Mutating a nanobody against a probable 6-oxopurine nucleoside phosphorylase

The target, a probable 6-oxopurine nucleoside phosphorylase from Pseudomonadota: MLALIGGSGFTGNDVIEDCEEIEITTPWGAPSAPLVFGRLGGRSIVFLRRHGVKHEFAPHRVPYRANIWALQKAGVEGVIAVGTVGGVAPDMGPGRIAVPDQLLDYTWGREVTYYDDFGTAGMKHVDMTWPFDRALSARLVEAAERLGVGVRTTGVYACTQGPRLETAAEVRRMCRDGADMIGMTLYPECALARELDLPYAGICVSVNHAAGMGDCADEIDFASLESSLARAVRGVVDIVRETVRADAQKGGAE

The starting nanobody: EVQLVESGGGVVQPGGSLRLSCAASGFTLEDYIMYWYRQAAGIERELIASIIGKRFINYVDSVKGRFTISRDNSENTMYLQMNSLRAEDTGLYYCAALPKKGKTPVGMYWGQGTLVTVSS

Here is the predicted structure of the unmutated complex.
């Protein structure tokens, strides 16, 4: 069984069938929203609204530790996280779907580990050479290929603090650092999942070029942003459904 | 006081069957996500099955088709029917519970375990 974490514009209510919402508690507080157990692509799935039911959590306030802990305890075998991004690379314009394989962290003050006891001998250093699970990421790419949907199969996801959008100067700095796309939420999710031995992959949709890039050279068009987000998220839903459906062909587990 | 008590463990031959029980007290099973874990010697506990509501049951691949998780809400008891047992199913079997609702963060509640030995 896979988990799906929905981001901005991805509510999941009209995508997940035969739903049951389960409220849980964790040692790390309440998750962003109830876990939604349901079906997608003929398979059981767990869905979590990252920003809450009413979108009450800004990117820097999301209870990332509670969220990932709760999904692990739901018995999921992996997590697919949906993110919206601003495009930095020339091929990351509006509507572009990407499966990132690397990460740059520009956040601060987020709760980034389950192992933050000072002085414990059990301090845990997870290997983040590949911050996204390569096997699960390959499944997303293969699903996109079966659907005839072009996706960017590599890329550096720069994670910023939010909630404000980036300045053009910040975008230029991150471009020089090697960023291909900019979002606000896949970190610390990927690291927390790694600490719990839980495969984690991201699938991102570009809603605009980032500030100072492409069509946003002078300013961000917020009205176009909402329209582009809705359209792009539908493509991601199709890829995720196909990814989950194709797992059924391997013996029906999960 | 929340308590989970496993029973039904024992020694069986390969290909045999066992039914484990997890009796719960101090809470209603429907308010919790319920689990079976197992621990083989020298290995960490592994999740093998979970039940969430009436419709959402999960198994790991190694037990799928052989094991069946169920519950009886009138007896406040969860079951694990284990068929076609193999030597690698030998281990200590735990039930566990995760609260669906609560005012404070809590972790998993654990039973003390019941031993299953599959040997010829």
């Amino acid at each position: 069984m896979l988990a799906l974490i929905g981001g901005s514009g991805f509510t999941g209510n009209d995508v997940i069938e035969d739903c049951e919402e389960i409220e849980i508690t964790t040692p790390w507080g309440a998750p962003s929203a109830p876990l939604v157990f349901g079906r997608l692509g003929g398979r059981s799935i767990v869905f979590l609204r990252r920003h809450g039911v009413k979108h009450e959590f800004a990117p820097h306030r999301v209870p990332y530790r509670a969220n990932i802990w709760a999904l692990q305890k739901a018995g999921v075998e992996g997590v697919i996280a949906v993110g919206t991004v601003g495009g930095v690379a020339p091929d990351m314009g509006p509507g572009r779907i990407a499966v990132p394989d690397q990460l740059l962290d520009y956040t601060w003050g987020r709760e980034v580990t389950y192992y933050d006891d000072f002085g414990t001998a059990g301090m845990k250093h997870v290997d983040m050479t590949w911050p996204f699970d390569r096997a699960l990421s390959a499944r997303l790419v293969e699903a996109a290929e079966r659907l005839g949907v072009g996706v960017r199969t590599t890329g550096v996801y720069a994670c910023t603090q939010g909630p404000r959008l980036e300045t053009a100067a910040e975008v230029r700095r991150m471009c020089r650092d090697g960023a291909d796309m900019i979002g606000m939420t896949l970190y610390p999710e990927c690291a927390l999942a790694r600490e719990l031995d839980l495969p984690y992959a991201g699938i991102c949709v570009s809603v605009n070029h980032a500030a100072g890039m492409g069509d946003c050279a002078d300013e961000i068009d917020f009205a176009s942003l909402e329209s582009s987000l809705a359209r792009a998220v539908r493509g991601v839903v199709d890829i995720v459904r196909e990814t989950v459906r194709a797992d059924a062909q391997k013996g029906g587990a999960e | 006081e929340v308590q989970l008590v496993e029973s039904g463990g024992g020694v069986v031959q390969p290909g045999g069957s066992l039914r484990l029980s997890c009796a719960a007290s101090g809470f209603t099973l429907e308010d919790y996500i319920m689990y079976w874990y197992r621990q083989a010697a020298g290995i960490e506990r592994e999740l093998i099955a979970s039940i969430i509501g009436k419709r959402f049951i999960n198994y790991v691949d190694s037990v799928k088709g052989r094991f069946t998780i169920s519950r009886d809400n009138s007896e406040n008891t969860m079951y694990l029917q284990m068929n076609s047992l193999r030597a690698e199913d030998t281990g200590l079997y735990y039930c566990a519970a995760l609260p669906k609702k609560g005012k404070t963060p809590v972790g998993m509640y654990w039973g003390q375990g019941t031993l299953v030995t599959v040997s010829s």

The target site comprised a stretch of strand and loop from Asp18 to Gly29, neighboring strand residues including Phe37, and a helix bearing Trp69, Lys73 and Ala74. At the start, the binder's CDR2 lay against target Asp18, Glu20 and Phe37, CDR3 followed target Ile22 to Thr26, and both CDR1 and CDR3 reached the helix.

Numbering is sequential along each chain and follows no antibody scheme. Nothing was measured experimentally; all structures and binding effects were computational predictions. Each design was made from, and compared with, the best so far, called the parent.

1. The G102K variant probably bound less strongly, according to the prediction. Binder Gly102, in CDR3, had only grazed target Thr25, and with lysine the binder could not be placed reliably. The long, charged side chain may have disturbed the loop, but no contacts were available to confirm this. The starting design remained the parent.

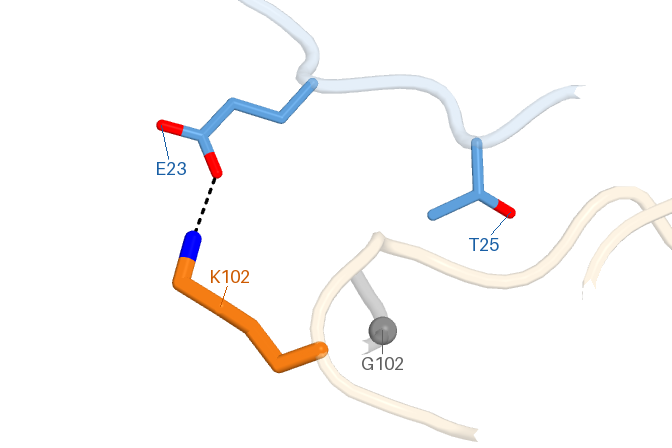
G102K beside target Glu23 and Thr25, with the old residue in gray, the new one in orange and target residues in blue. Dashes in these pictures mark polar contacts in a single prediction; the text goes by what most predictions agree on, which may be fewer bonds.

2. With I33Y and P99S, the modelled association seemed to deteriorate sharply. Ile33 in CDR1 had rested on target Ile22 and Ile24, while Pro99 in CDR3 had brushed target Ile24 and Thr25. No dependable binding arrangement emerged. Either tyrosine's bulk or the loss of proline's rigidity could have contributed, and both mutations were dropped.

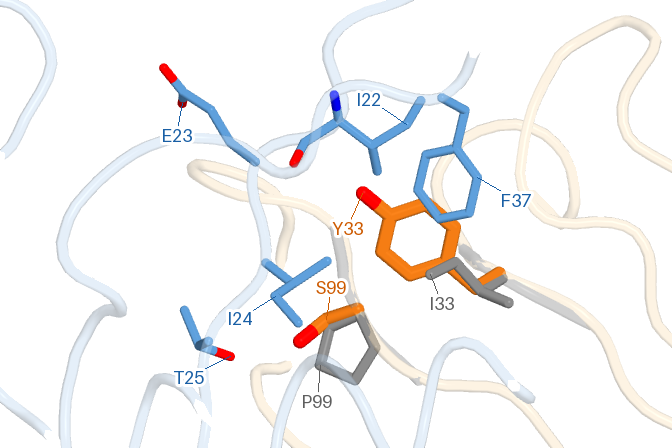
I33Y and P99S overlaid on the parent's pose, with target Ile22 to Thr25 and Phe37.

3. Given G53S, predicted binding rose. Gly53 in CDR2 had hardly reached target Glu20, whereas serine formed a hydrogen bond with it. A small hydroxyl suits a nearby carboxylate, which plausibly explained the gain. Binder Met108 also picked up contact with target Trp69, and this design became the parent.

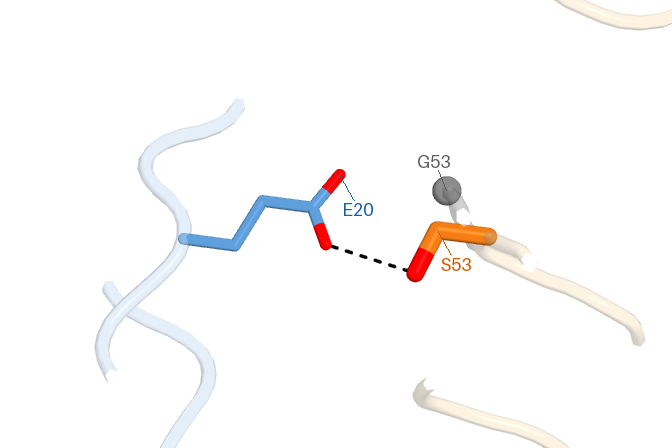
G53S beside target Glu20.

4. I'd call S53H a heavy loser for predicted binding. It removed the binder serine that had bonded to target Glu20, and the complex no longer had a trustworthy pose. Histidine can also donate hydrogen bonds, so its much larger ring was the likelier problem. Serine stayed.

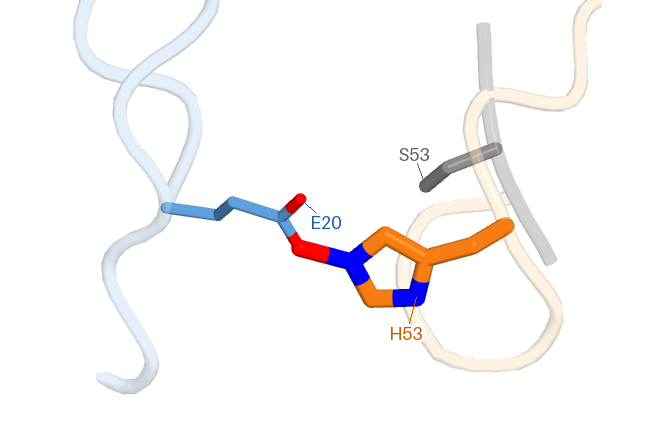
S53H beside target Glu20.

5. Computed binding by the F56W variant surpassed that of the parent. Phe56 in CDR2 had lain against target Glu20, Phe37 and Gly38. Tryptophan kept those contacts, extended to target Ser44 and hydrogen-bonded to Glu20, so its broader ring and indole NH both appeared useful. Elsewhere, binder Ile52 met target Ala74, binder Arg55 formed a salt bridge with target Asp18, and the backbones of binder Pro99 and target Thr25 became hydrogen-bonded. F56W was carried forward with G53S.

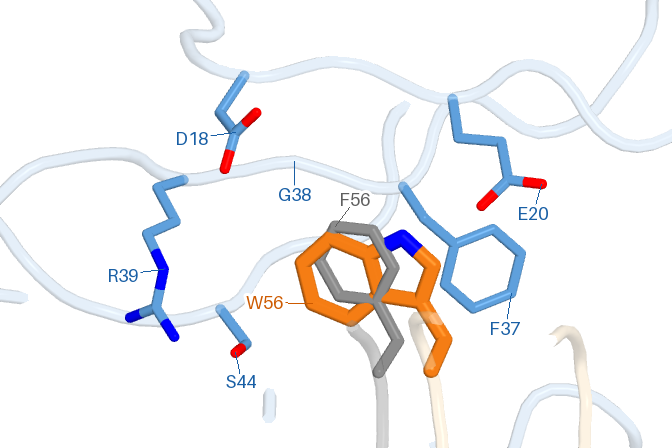
F56W among target Glu20, Phe37, Gly38 and Ser44.

6. The variant with I33Y and R55K was predicted to bind less strongly. Binder Tyr33 kept isoleucine's contact with target Ile24, added target Ile22 and bonded to the backbone of target Glu23. In CDR2, however, Lys55 retained only the hydrogen bond to the target's Asp18 backbone, giving up arginine's salt bridges to Asp18 and Glu20. Backbone bonds from CDR3 to target Ile24 and Thr25 also disappeared. These losses may have outweighed the gains, which included a salt bridge from binder Glu44 to target Lys124. Neither mutation was kept.

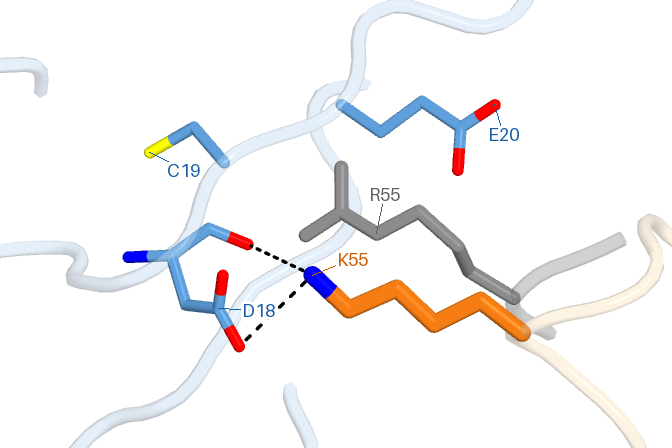
R55K beside target Asp18, Cys19 and Glu20.

7. With Y35H and S53P, the computed association seemed to weaken. His35 in CDR1 preserved tyrosine's hydrogen bond to the backbone of target Lys73 and touched target Ala74. Binder Pro53 leaned on target Ile22 but could not replace serine's bond to target Glu20, and the packing of binder Ile33 and Ile52 shifted. The missing bond was a plausible cost, although the mutations were not tested separately. The parent stood.

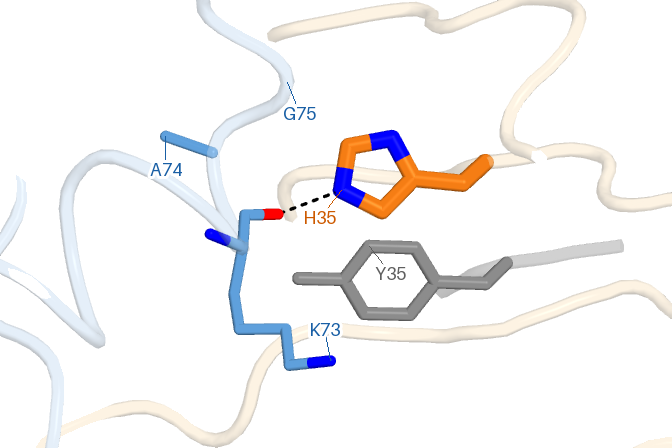
Y35H beside target Lys73, Ala74 and Gly75.

8. Given Y35V and G102E, predicted binding dropped steeply. Binder Val35, short and nonpolar, lost the bond to the target's Lys73 backbone and made no lasting contact. Binder Glu102 merely skimmed target Thr25, as glycine had. Binder Leu98 also lost contact with target Lys73. The contacts pointed toward valine, but a penalty from glutamate could not be excluded. Both were discarded.

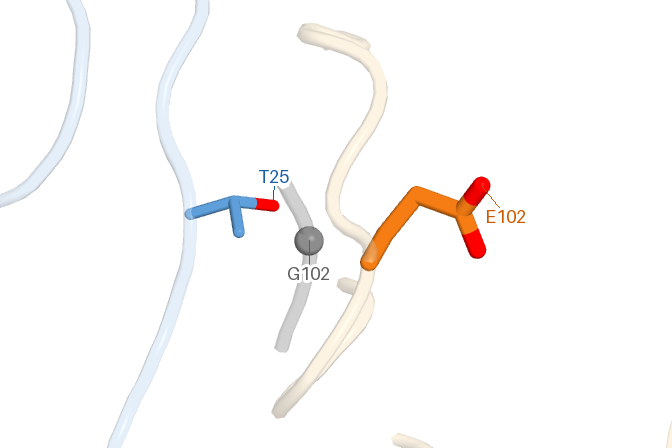
G102E beside target Thr25.

9. I'd count Y35N a loser for modelled binding. Binder Asn35 still bonded to the backbone of target Lys73, so that bond alone did not explain the preference for tyrosine. Although some contacts appeared elsewhere, binder Ile52 left target Ala74, and CDR3 lost hydrogen bonds to target Ile24 and Thr25. Tyrosine's length may have held the binder in a better position, and it was retained.

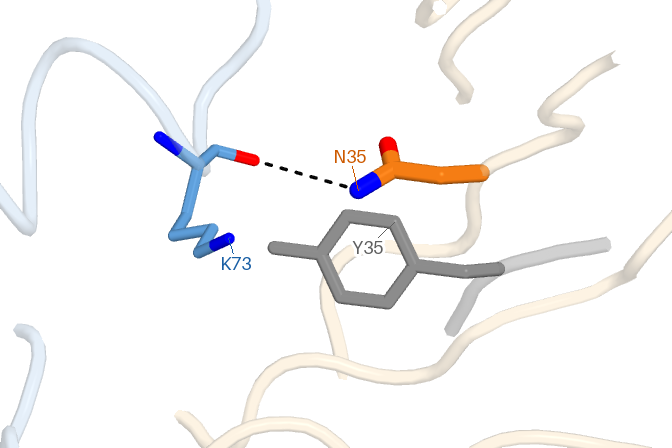
Y35N beside target Lys73.

10. Predicted binding by the variant with R55K and K100Y trailed that of the parent. Binder Lys55 kept a salt bridge to target Asp18 but lost the bond to its backbone and the contacts with target Glu20. In CDR3, Lys100 had touched target Ile22 and paired backbone to backbone with target Ile24; tyrosine lay against both but lost the pairing. Either mutation could have hurt, and neither was adopted.

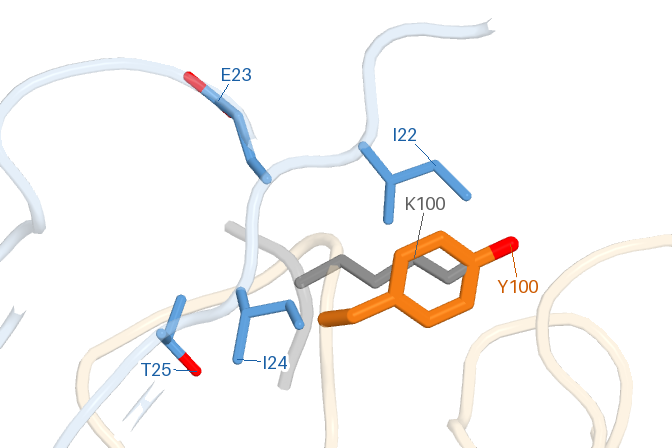
K100Y, from the design also carrying R55K, beside target Ile22 to Thr25.

11. The variant with K100Y alone probably bound less strongly, as modelled. Binder Tyr100 again covered target Ile22 and Ile24 without the backbone bond. The bonds from binder Pro99 to target Thr25 and from binder Ser53 to target Glu20 were lost too. K100Y was thus unfavorable even without R55K, perhaps because extra hydrophobic contact did not repay the disturbed hydrogen bonding. The parent was unchanged.

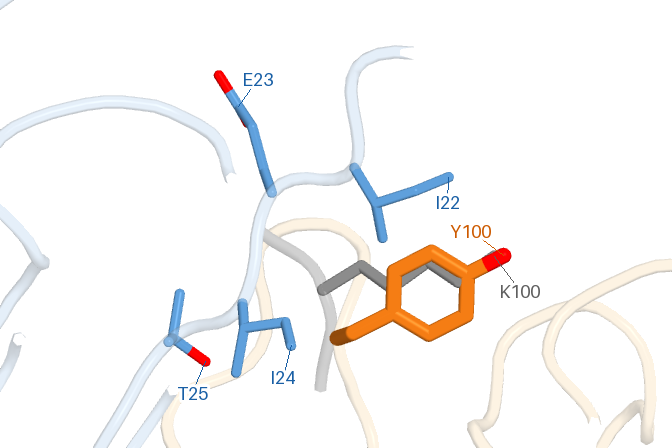
K100Y beside target Ile22, Glu23, Ile24 and Thr25.

12. With L98H, the predicted association seemed to deteriorate greatly. Leu98 in CDR3 had nestled among target Ile24, Trp69 and Lys73, bridging loop and helix. Histidine reached only Lys73, and the backbone pairing of binder Pro99 with target Thr25 broke. A polar ring was probably a poor match for this largely nonpolar patch, and leucine stayed.

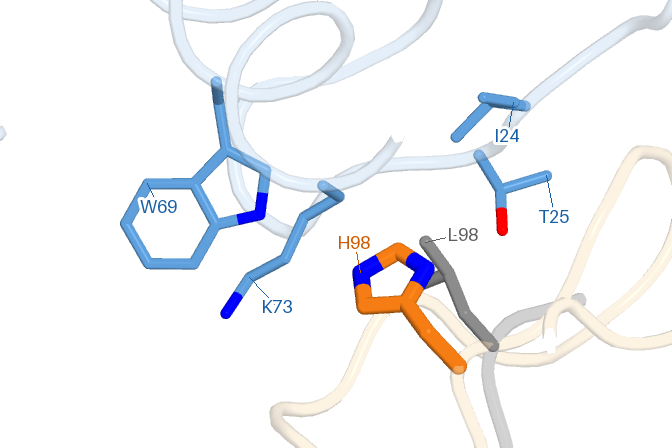
L98H among target Ile24, Thr25, Trp69 and Lys73.

13. Given I33V and G102S, computed binding rose. Binder Val33 touched target Ile24 just as isoleucine had. Binder Ser102 turned glycine's glancing contact with target Thr25 into packing and a backbone hydrogen bond, while the backbone of binder Lys100 switched its bond from target Ile24 to Thr25. The visible gains centered on Thr25, but neither mutation was tested alone, so the credit belonged to the pair. Both entered the parent.

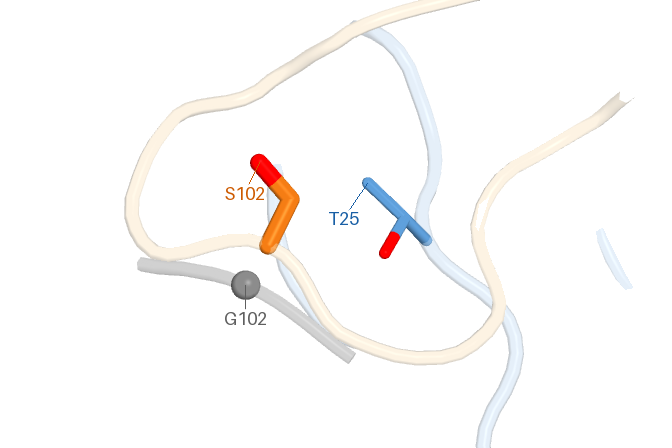
G102S beside target Thr25.

14. I'd call N58I neutral for predicted binding. Asn58 in CDR2 had hydrogen-bonded to the backbone of target Ala74, whereas isoleucine rested on target Met1. Some other contacts lapsed, including a bond from binder Tyr37 to target Lys73, and the contacts did not fully explain why this cost so little. The parent kept asparagine.

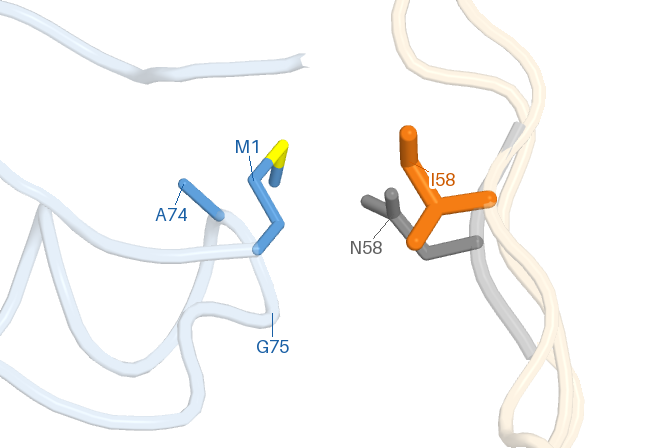
N58I beside target Met1, Ala74 and Gly75.

15. Modelled binding by the Y59H variant resembled that of the parent. Neither tyrosine nor histidine at this CDR2 position made a persistent contact with the target, which probably explained the indifference. The mutation was not carried forward.

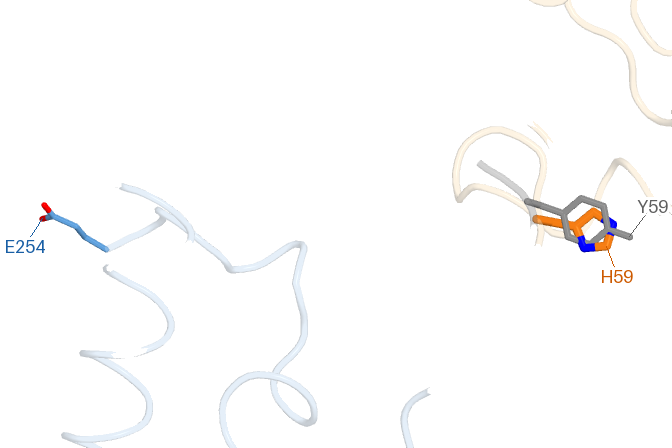
Y59H shown with target Glu254.

The best design was design 13, which carried I33V, G53S, F56W and G102S and was predicted to bind far better than the starting nanobody.

Its sequence: EVQLVESGGGVVQPGGSLRLSCAASGFTLEDYVMYWYRQAAGIERELIASIISKRWINYVDSVKGRFTISRDNSENTMYLQMNSLRAEDTGLYYCAALPKKSKTPVGMYWGQGTLVTVSS

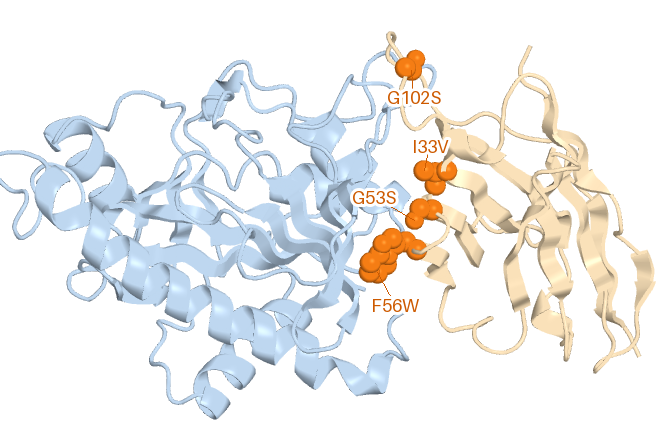
The final complex, with the target in pale blue, the binder in pale orange and the side chains changed from the start as orange spheres.

At the target's acidic Asp18 and Glu20, the predictions favored hydrogen-bond donors of suitable size in CDR2: a small Ser53, a positively charged Arg55 and a broad Trp56 that also covered target Phe37. At the helix, they favored binder Tyr35 reaching the backbone of target Lys73, and a nonpolar binder Leu98 between target Ile24 and Trp69. Along the target loop, they favored a CDR3 backbone bonded to Thr25, with binder Pro99 and Lys100 retained and the compact Ser102 and Val33 introduced together.

Binder positions 58 and 59 tolerated the substitutions tried. The predictions argued against histidine at binder position 53 or 98, asparagine at 35, tyrosine at 100 and lysine at 102. Designs with tyrosine at 33, lysine at 55 or other shorter residues at 35 also fared worse, though always alongside a second mutation. Overall, added packing tended not to help when it displaced the hydrogen bonds to target Glu20 or the Ile24 to Thr25 stretch.